Biochemist: The target is a DUF4806 domain-containing protein from Teleostei, with this sequence: MEVRRLGRSEPAFSPTHIKRLKSMEDFQREELLLNDRKAFDNLVLQLARIGGKDVKDCVHKVLDRLFSNFLMTQFNMKGKGKKDKMALETTCTYRAIQAAVMKWSKDATEEMIKKHASEHLKHAPTRKGGGGPTQ

The starting minibinder is: QNFFYQQLDKIAKNGDSKAAQNFLNMFLSTYKDLKKKGKDSKKDKKDDKELRRLVRAYRRAKGDIKKQVKVLKRIYRLVLRFQRRRLQ

Modelled complex:
């Protein structure tokens, strides 16, 4: 049984779907592709359709759609600290998340989005597939 | 700083030759896919020559991960410049 839904080299973000990123390698490939303005804008539009009950819920749902819990454990917002984590705030992917949430809600500010994203990343180890609180 | 620079600096610090090779392969694959999206301009042909030179420099720097990372940073900037031009 070998049904290849998508080729291994195919982008995770396309006009028709969003594929959850499960590894840093997959994230890196897609991050490079997001330097394309059209790919970036398409991702923003797709993410903006996710929505939520409020800004916090929207941020959480967007992150959950894009990242496995395991992948989220590899990031914090600033990349600082002793845990060798990568900065999410410096990525095109995060800029797309921010743009999408702000497109969905006029009340969302950059600071609100950053706070909710940081909190969601912090708790990733405690969620299913996050590898446990060892970080 | 930029996510890719952070990753490349980490590779240099940790001596992670396998990760360095993975970045090279990813940059080259991206460049190849971008070339399919249009006709080469004069600047695109210059980038093509520079990229080949940089790949040779990377290979010659085998065993010197810090030098390899310096070359990878130049390849990264070239790919971004090419991408911006090709996909405007």

Structural biologist: All the structures here are models, and every verdict on binding is a prediction drawn from them, not a measurement.

Biochemist: The first trial changes the binder from F to W at position 3, K to S at 37 and Q to N at 83. What happens?

Structural biologist: Predicted binding is essentially unchanged, so the starting design remains the template, the one we compare against. In helix 1, W3 keeps F3's contacts with target F27, Q28, M86 and T91, trading M24 and E31 for a hydrogen bond to the A87 backbone. Position 37 stays clear of the target, and N83 gives up contact with target N35.

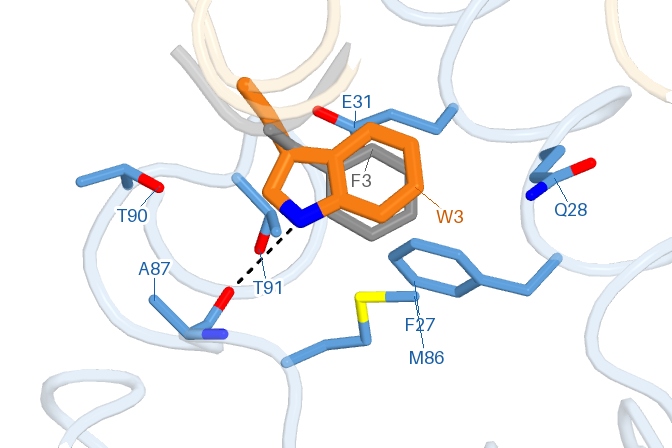
F to W at position 3 near target F27, Q28, M86 and A87, with the old side chain gray, the new one orange and target residues blue. Throughout, dashed lines are the polar contacts of just the one model drawn; the discussion ignores those that don't recur across predictions.

Biochemist: What about S to D at position 29 with T to V at 30?

Structural biologist: Predicted affinity rises, and this becomes the template. Both sit in helix 2. T30 touched target L32; V30 keeps that and adds R29. Replacing a hydroxyl with a methyl plausibly suits the leucine, while D29 brings a negative charge just within reach of target R29, where serine had no steady contact. Either mutation could be responsible.

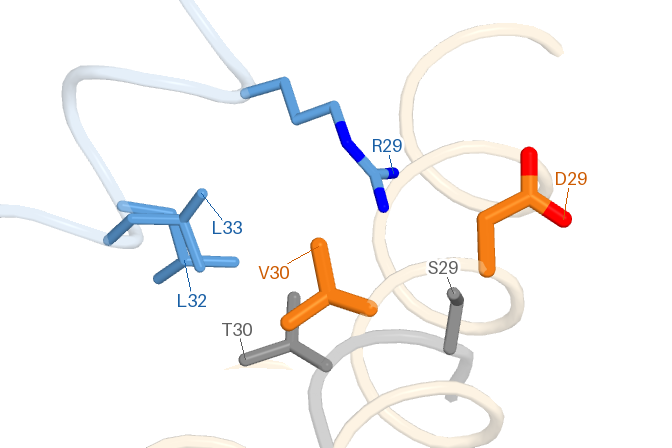
S to D at position 29 and T to V at 30, with target R29, L32 and L33.

Biochemist: And N to K at position 22, M to V at 26 and L to I at 80?

Structural biologist: That is a better predicted binder, and all three carry forward. N22 had no steady partner, whereas K22 forms a salt bridge with target E25. V26 keeps methionine's contacts with target Q28 and R29 but exchanges L32 for E25. In helix 4, I80 only grazes target N35, which L80 lay against. Binder Q7 also gains a hydrogen bond to target Q28. Charge pairing and a compact valine may both help, but the trial doesn't separate them.

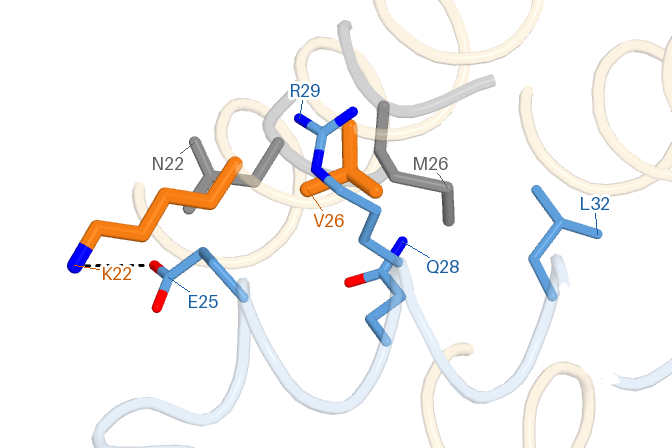
N to K at position 22 and M to V at 26, with target E25, Q28, R29 and L32.

Biochemist: How does Q to N at position 83 do alone?

Structural biologist: Predicted binding is reduced, so Q83 stays. In this template, glutamine rests against target N35 and hydrogen-bonds to both N35 and the L32 backbone. Asparagine, one carbon shorter, keeps only the N35 bond. Lost reach may matter in this setting, although contacts also shift elsewhere.

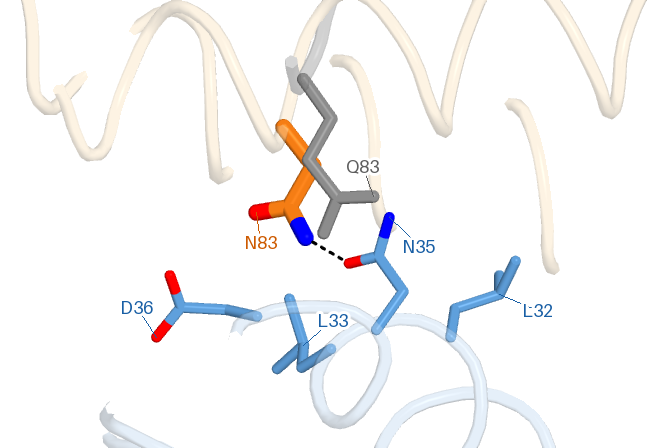
Q to N at position 83, with target L32, L33, N35 and D36.

Biochemist: What does L to N at position 87 do?

Structural biologist: It leaves the prediction about level and isn't kept. Both side chains lie against target D36, suggesting that this end of helix 4 doesn't need a hydrophobic residue.

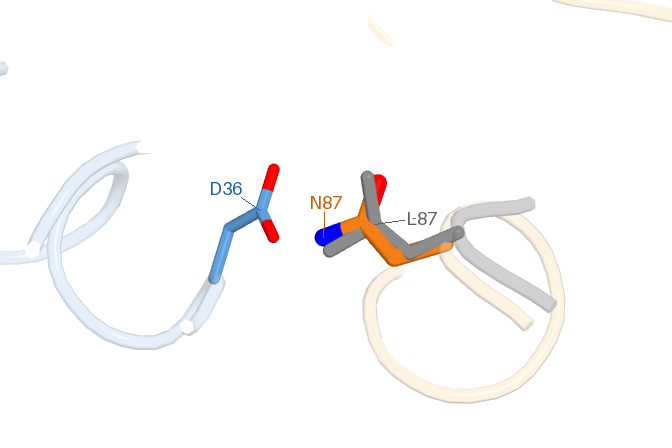
L to N at position 87, beside target D36.

Biochemist: How about F to L at position 23?

Structural biologist: It comes out ahead in the prediction and joins the template. Both residues touch target Q28, though a hydrogen bond from the binder's backbone here to Q28 disappears. Binder V30 regains contact with target R29, and Y76 with L32, while binder F27 loses Q28. The smaller side chain may let helix 2 settle better, but the local contacts alone don't explain the gain.

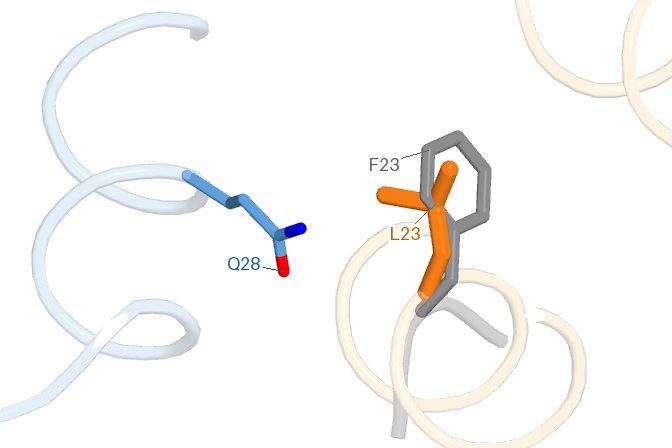
F to L at position 23, beside target Q28.

Biochemist: Next is N to P at position 2 with K to R at 10.

Structural biologist: There is no clear predicted gain or loss, and neither is kept. Near the binder's N-terminus, P2 meets target T90 more fully than asparagine did. R10 preserves lysine's hydrogen bonds to the backbone of target G79 and K85 but loses contact with M86. Either long, basic side chain seems able to reach that loop.

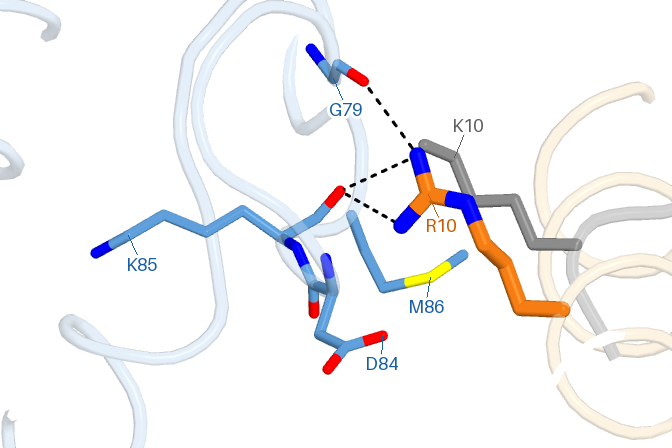
K to R at position 10, with target G79, D84, K85 and M86.

Biochemist: And Y to P at position 76?

Structural biologist: Predicted affinity holds steady, and the template keeps tyrosine. Y76 lies against target L32, which proline hardly reaches, but binder V79 picks up that contact and may compensate. Proline tends to disrupt helices, so this is no reason to favor it in helix 4.

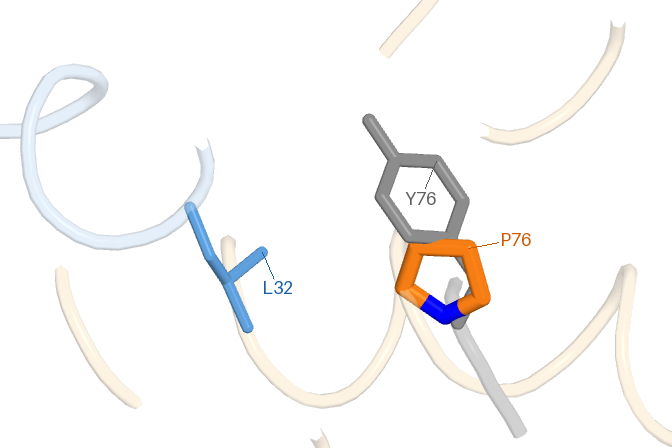
Y to P at position 76, beside target L32.

Biochemist: What about L to F at position 23 together with V to M at 26?

Structural biologist: Predicted affinity falls sharply, and both are discarded. F23 touches target Q28 as leucine did, but M26 loses valine's contact with target E25, and binder Q7 loses its hydrogen bond to Q28. Two bulkier residues may crowd this stretch of the target helix. The drop is larger than the gain from changing position 23 alone, which suggests that position 26 matters too.

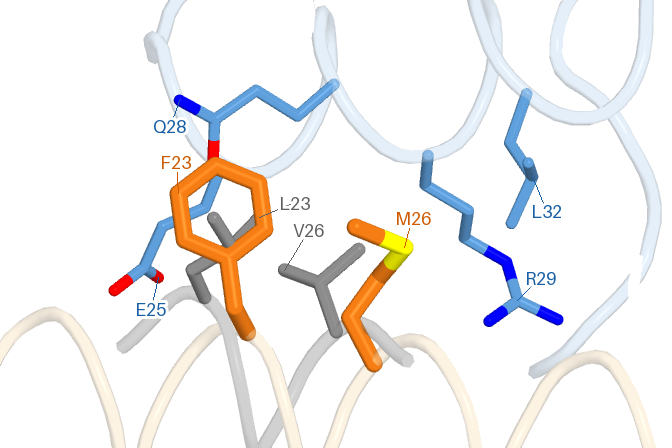
L to F at position 23 and V to M at 26, with target E25, Q28, R29 and L32.

Biochemist: How does D to Q at position 33 fare?

Structural biologist: About the same in the prediction, so the template stands. Binder D33, further along helix 2, has no steady partner, and glutamine merely brushes target L33.

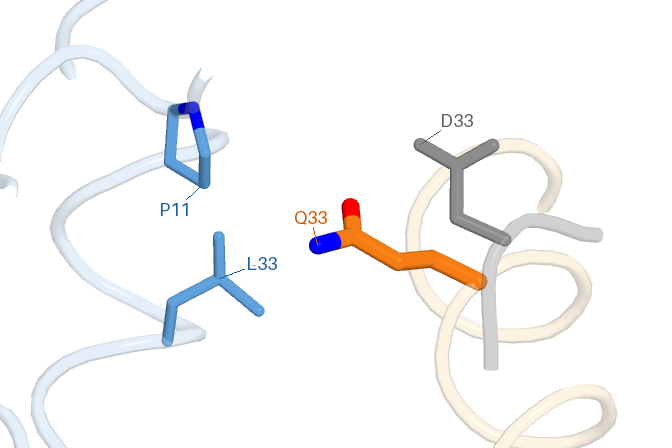
D to Q at position 33, with target P11 and L33.

Biochemist: Suppose Q to N at position 83 is paired with L to N at 87?

Structural biologist: Predicted binding is effectively unchanged, and the pair is set aside. N87 still touches target D36. N83 loses the hydrogen bond to the target L32 backbone and only skims the nearby residues. So shortening Q83 isn't always costly, and the contacts don't show why it is tolerated here.

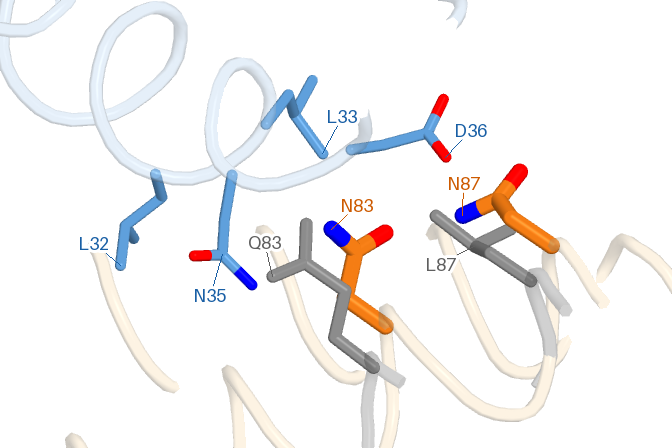
Q to N at position 83 and L to N at 87, with target L32, L33, N35 and D36.

Biochemist: Then D to Q at position 33, K to P at 39 and L to N at 87?

Structural biologist: The result is a comparable predicted binder, and none is adopted. Q33 adds only faint contacts with target S9, P11 and L33. Position 39, in a binder loop, engages nothing either way, and N87 preserves the contact with target D36.

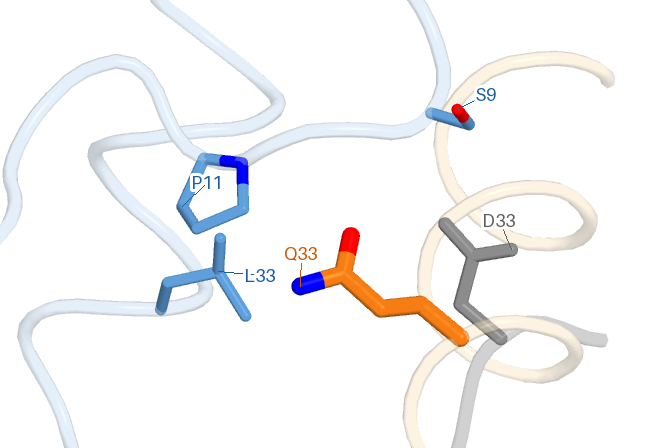
D to Q at position 33, with target S9, P11 and L33.

Biochemist: What of K to L at position 37?

Structural biologist: Predicted affinity stays level, and lysine remains. Neither residue makes steady contact from this part of helix 2, so the added hydrophobicity apparently finds no partner.

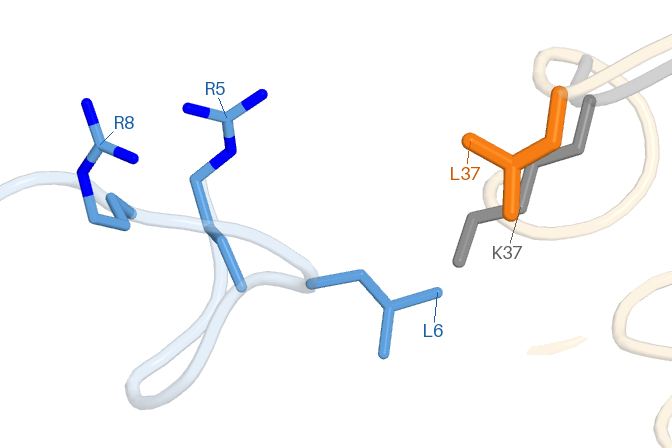
K to L at position 37, with target R5, L6 and R8.

Biochemist: And K to R at position 13, D to Q at 33 and Y to F at 58?

Structural biologist: They bring no appreciable predicted change and aren't retained. Positions 13 and 58, in helices 1 and 3, stay off the interface, while Q33 grazes target S9, R29 and L33. Binder K10 shifts from target K85 and M86 to D84, apparently an even exchange.

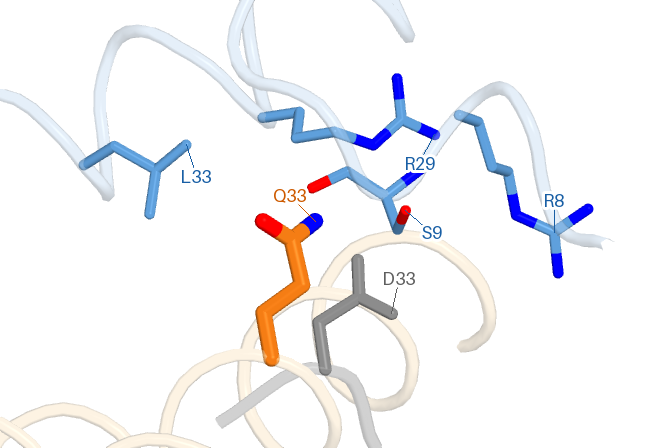
D to Q at position 33, with target R8, S9, R29 and L33.

Biochemist: What happens with Q to K at position 6 and K to Q at 37?

Structural biologist: The design ties with the template in the prediction, so we keep the template. K6 leans on target T90 as glutamine did, its charge finding no acidic partner. Q37, like lysine, makes no lasting contact.

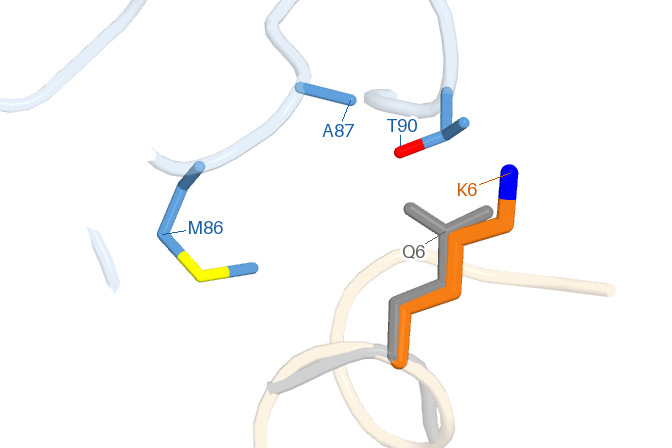
Q to K at position 6, with target M86, A87 and T90.

Biochemist: How about K to W at position 37?

Structural biologist: Predicted binding is much the same, and the mutation is dropped. Where lysine had no steady contact, even the large indole ring only just reaches target S9.

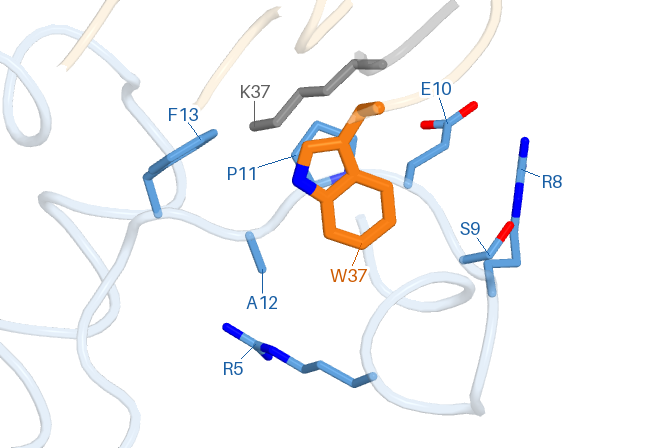
K to W at position 37, with target R5 and the stretch from R8 to F13.

Biochemist: And K to E at position 32?

Structural biologist: Predicted affinity is about unchanged, so K32 stays. Neither side chain engages the target from this spot in helix 2, which probably explains why reversing the charge matters so little.

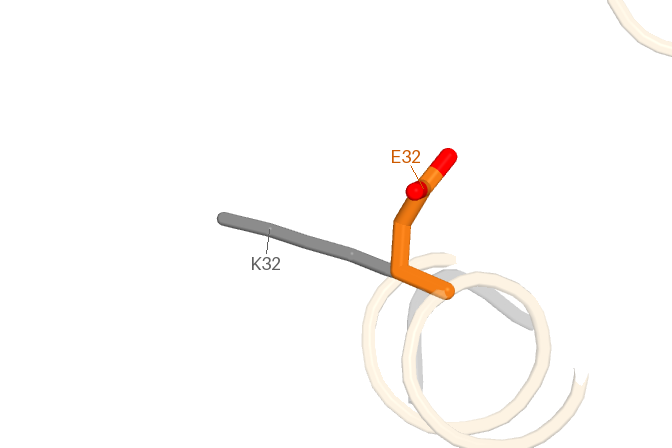
K to E at position 32, with no target residue close enough to be drawn.

Biochemist: What about D to S at position 29, K to R at 37 and L to I at 78?

Structural biologist: The prediction is again about even, and none carries forward. D29 forms a salt bridge with target R29 in this template, and serine replaces it with a hydrogen bond. Positions 37 and 78 remain out of contact. The salt bridge thus looks dispensable, hinting that V30 mattered more in the second trial.

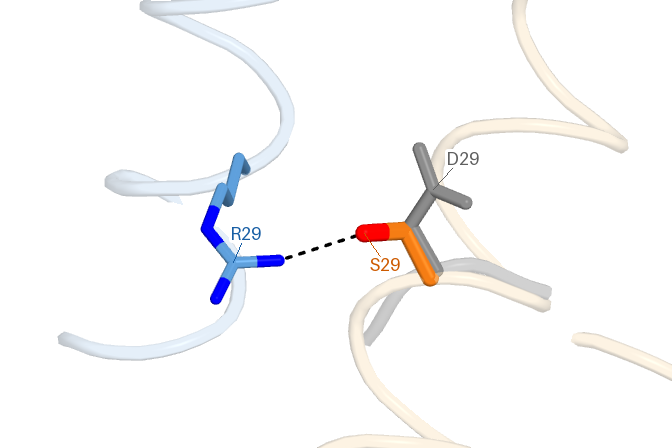
D to S at position 29, beside target R29.

Biochemist: Which design is best overall?

Structural biologist: The template from the sixth trial, carrying K22, L23, V26, D29, V30 and I80. It is a far better predicted binder than the start, with a confidently modeled interface. Its sequence is: QNFFYQQLDKIAKNGDSKAAQKLLNVFLDVYKDLKKKGKDSKKDKKDDKELRRLVRAYRRAKGDIKKQVKVLKRIYRLVIRFQRRRLQ

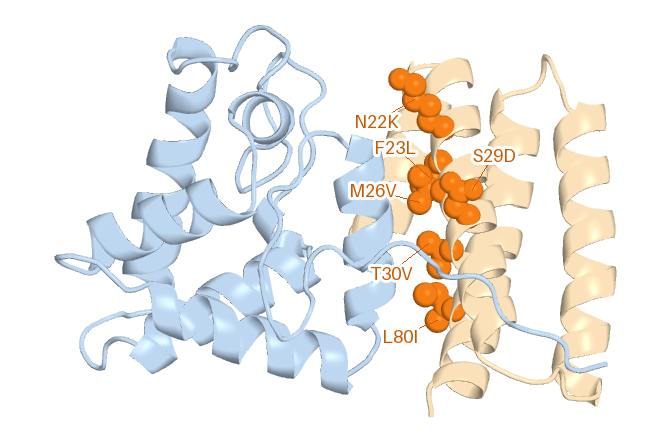
The final complex, with the target pale blue, the binder pale orange and side chains that differ from the start as orange spheres.

Biochemist: So what does this target want from a binder?

Structural biologist: The predictions favor compact hydrophobic residues along helix 2, facing target E25, Q28, R29 and L32: leucine at 23 and valine at 26 and 30. Only the leucine's benefit is isolated. They are flanked by lysine at 22, pairing with target E25, and a polar residue at 29 for target R29.

In the model, binder F4, F27 and Y76 also cover target L32, and an aromatic at 3 spans target F27, Q28, M86 and T91. Binder Q7 hydrogen-bonds to target Q28, N14 to D84, and a long basic residue at 10 to the backbone of that same loop. In helix 4, I80 meets target N35, and glutamine is the safer choice at 83.

The predictions argue most strongly against combining bulky phenylalanine at 23 with methionine at 26. The mutations tried at binder positions 32, 33, 37 and 87 offer no predicted gain.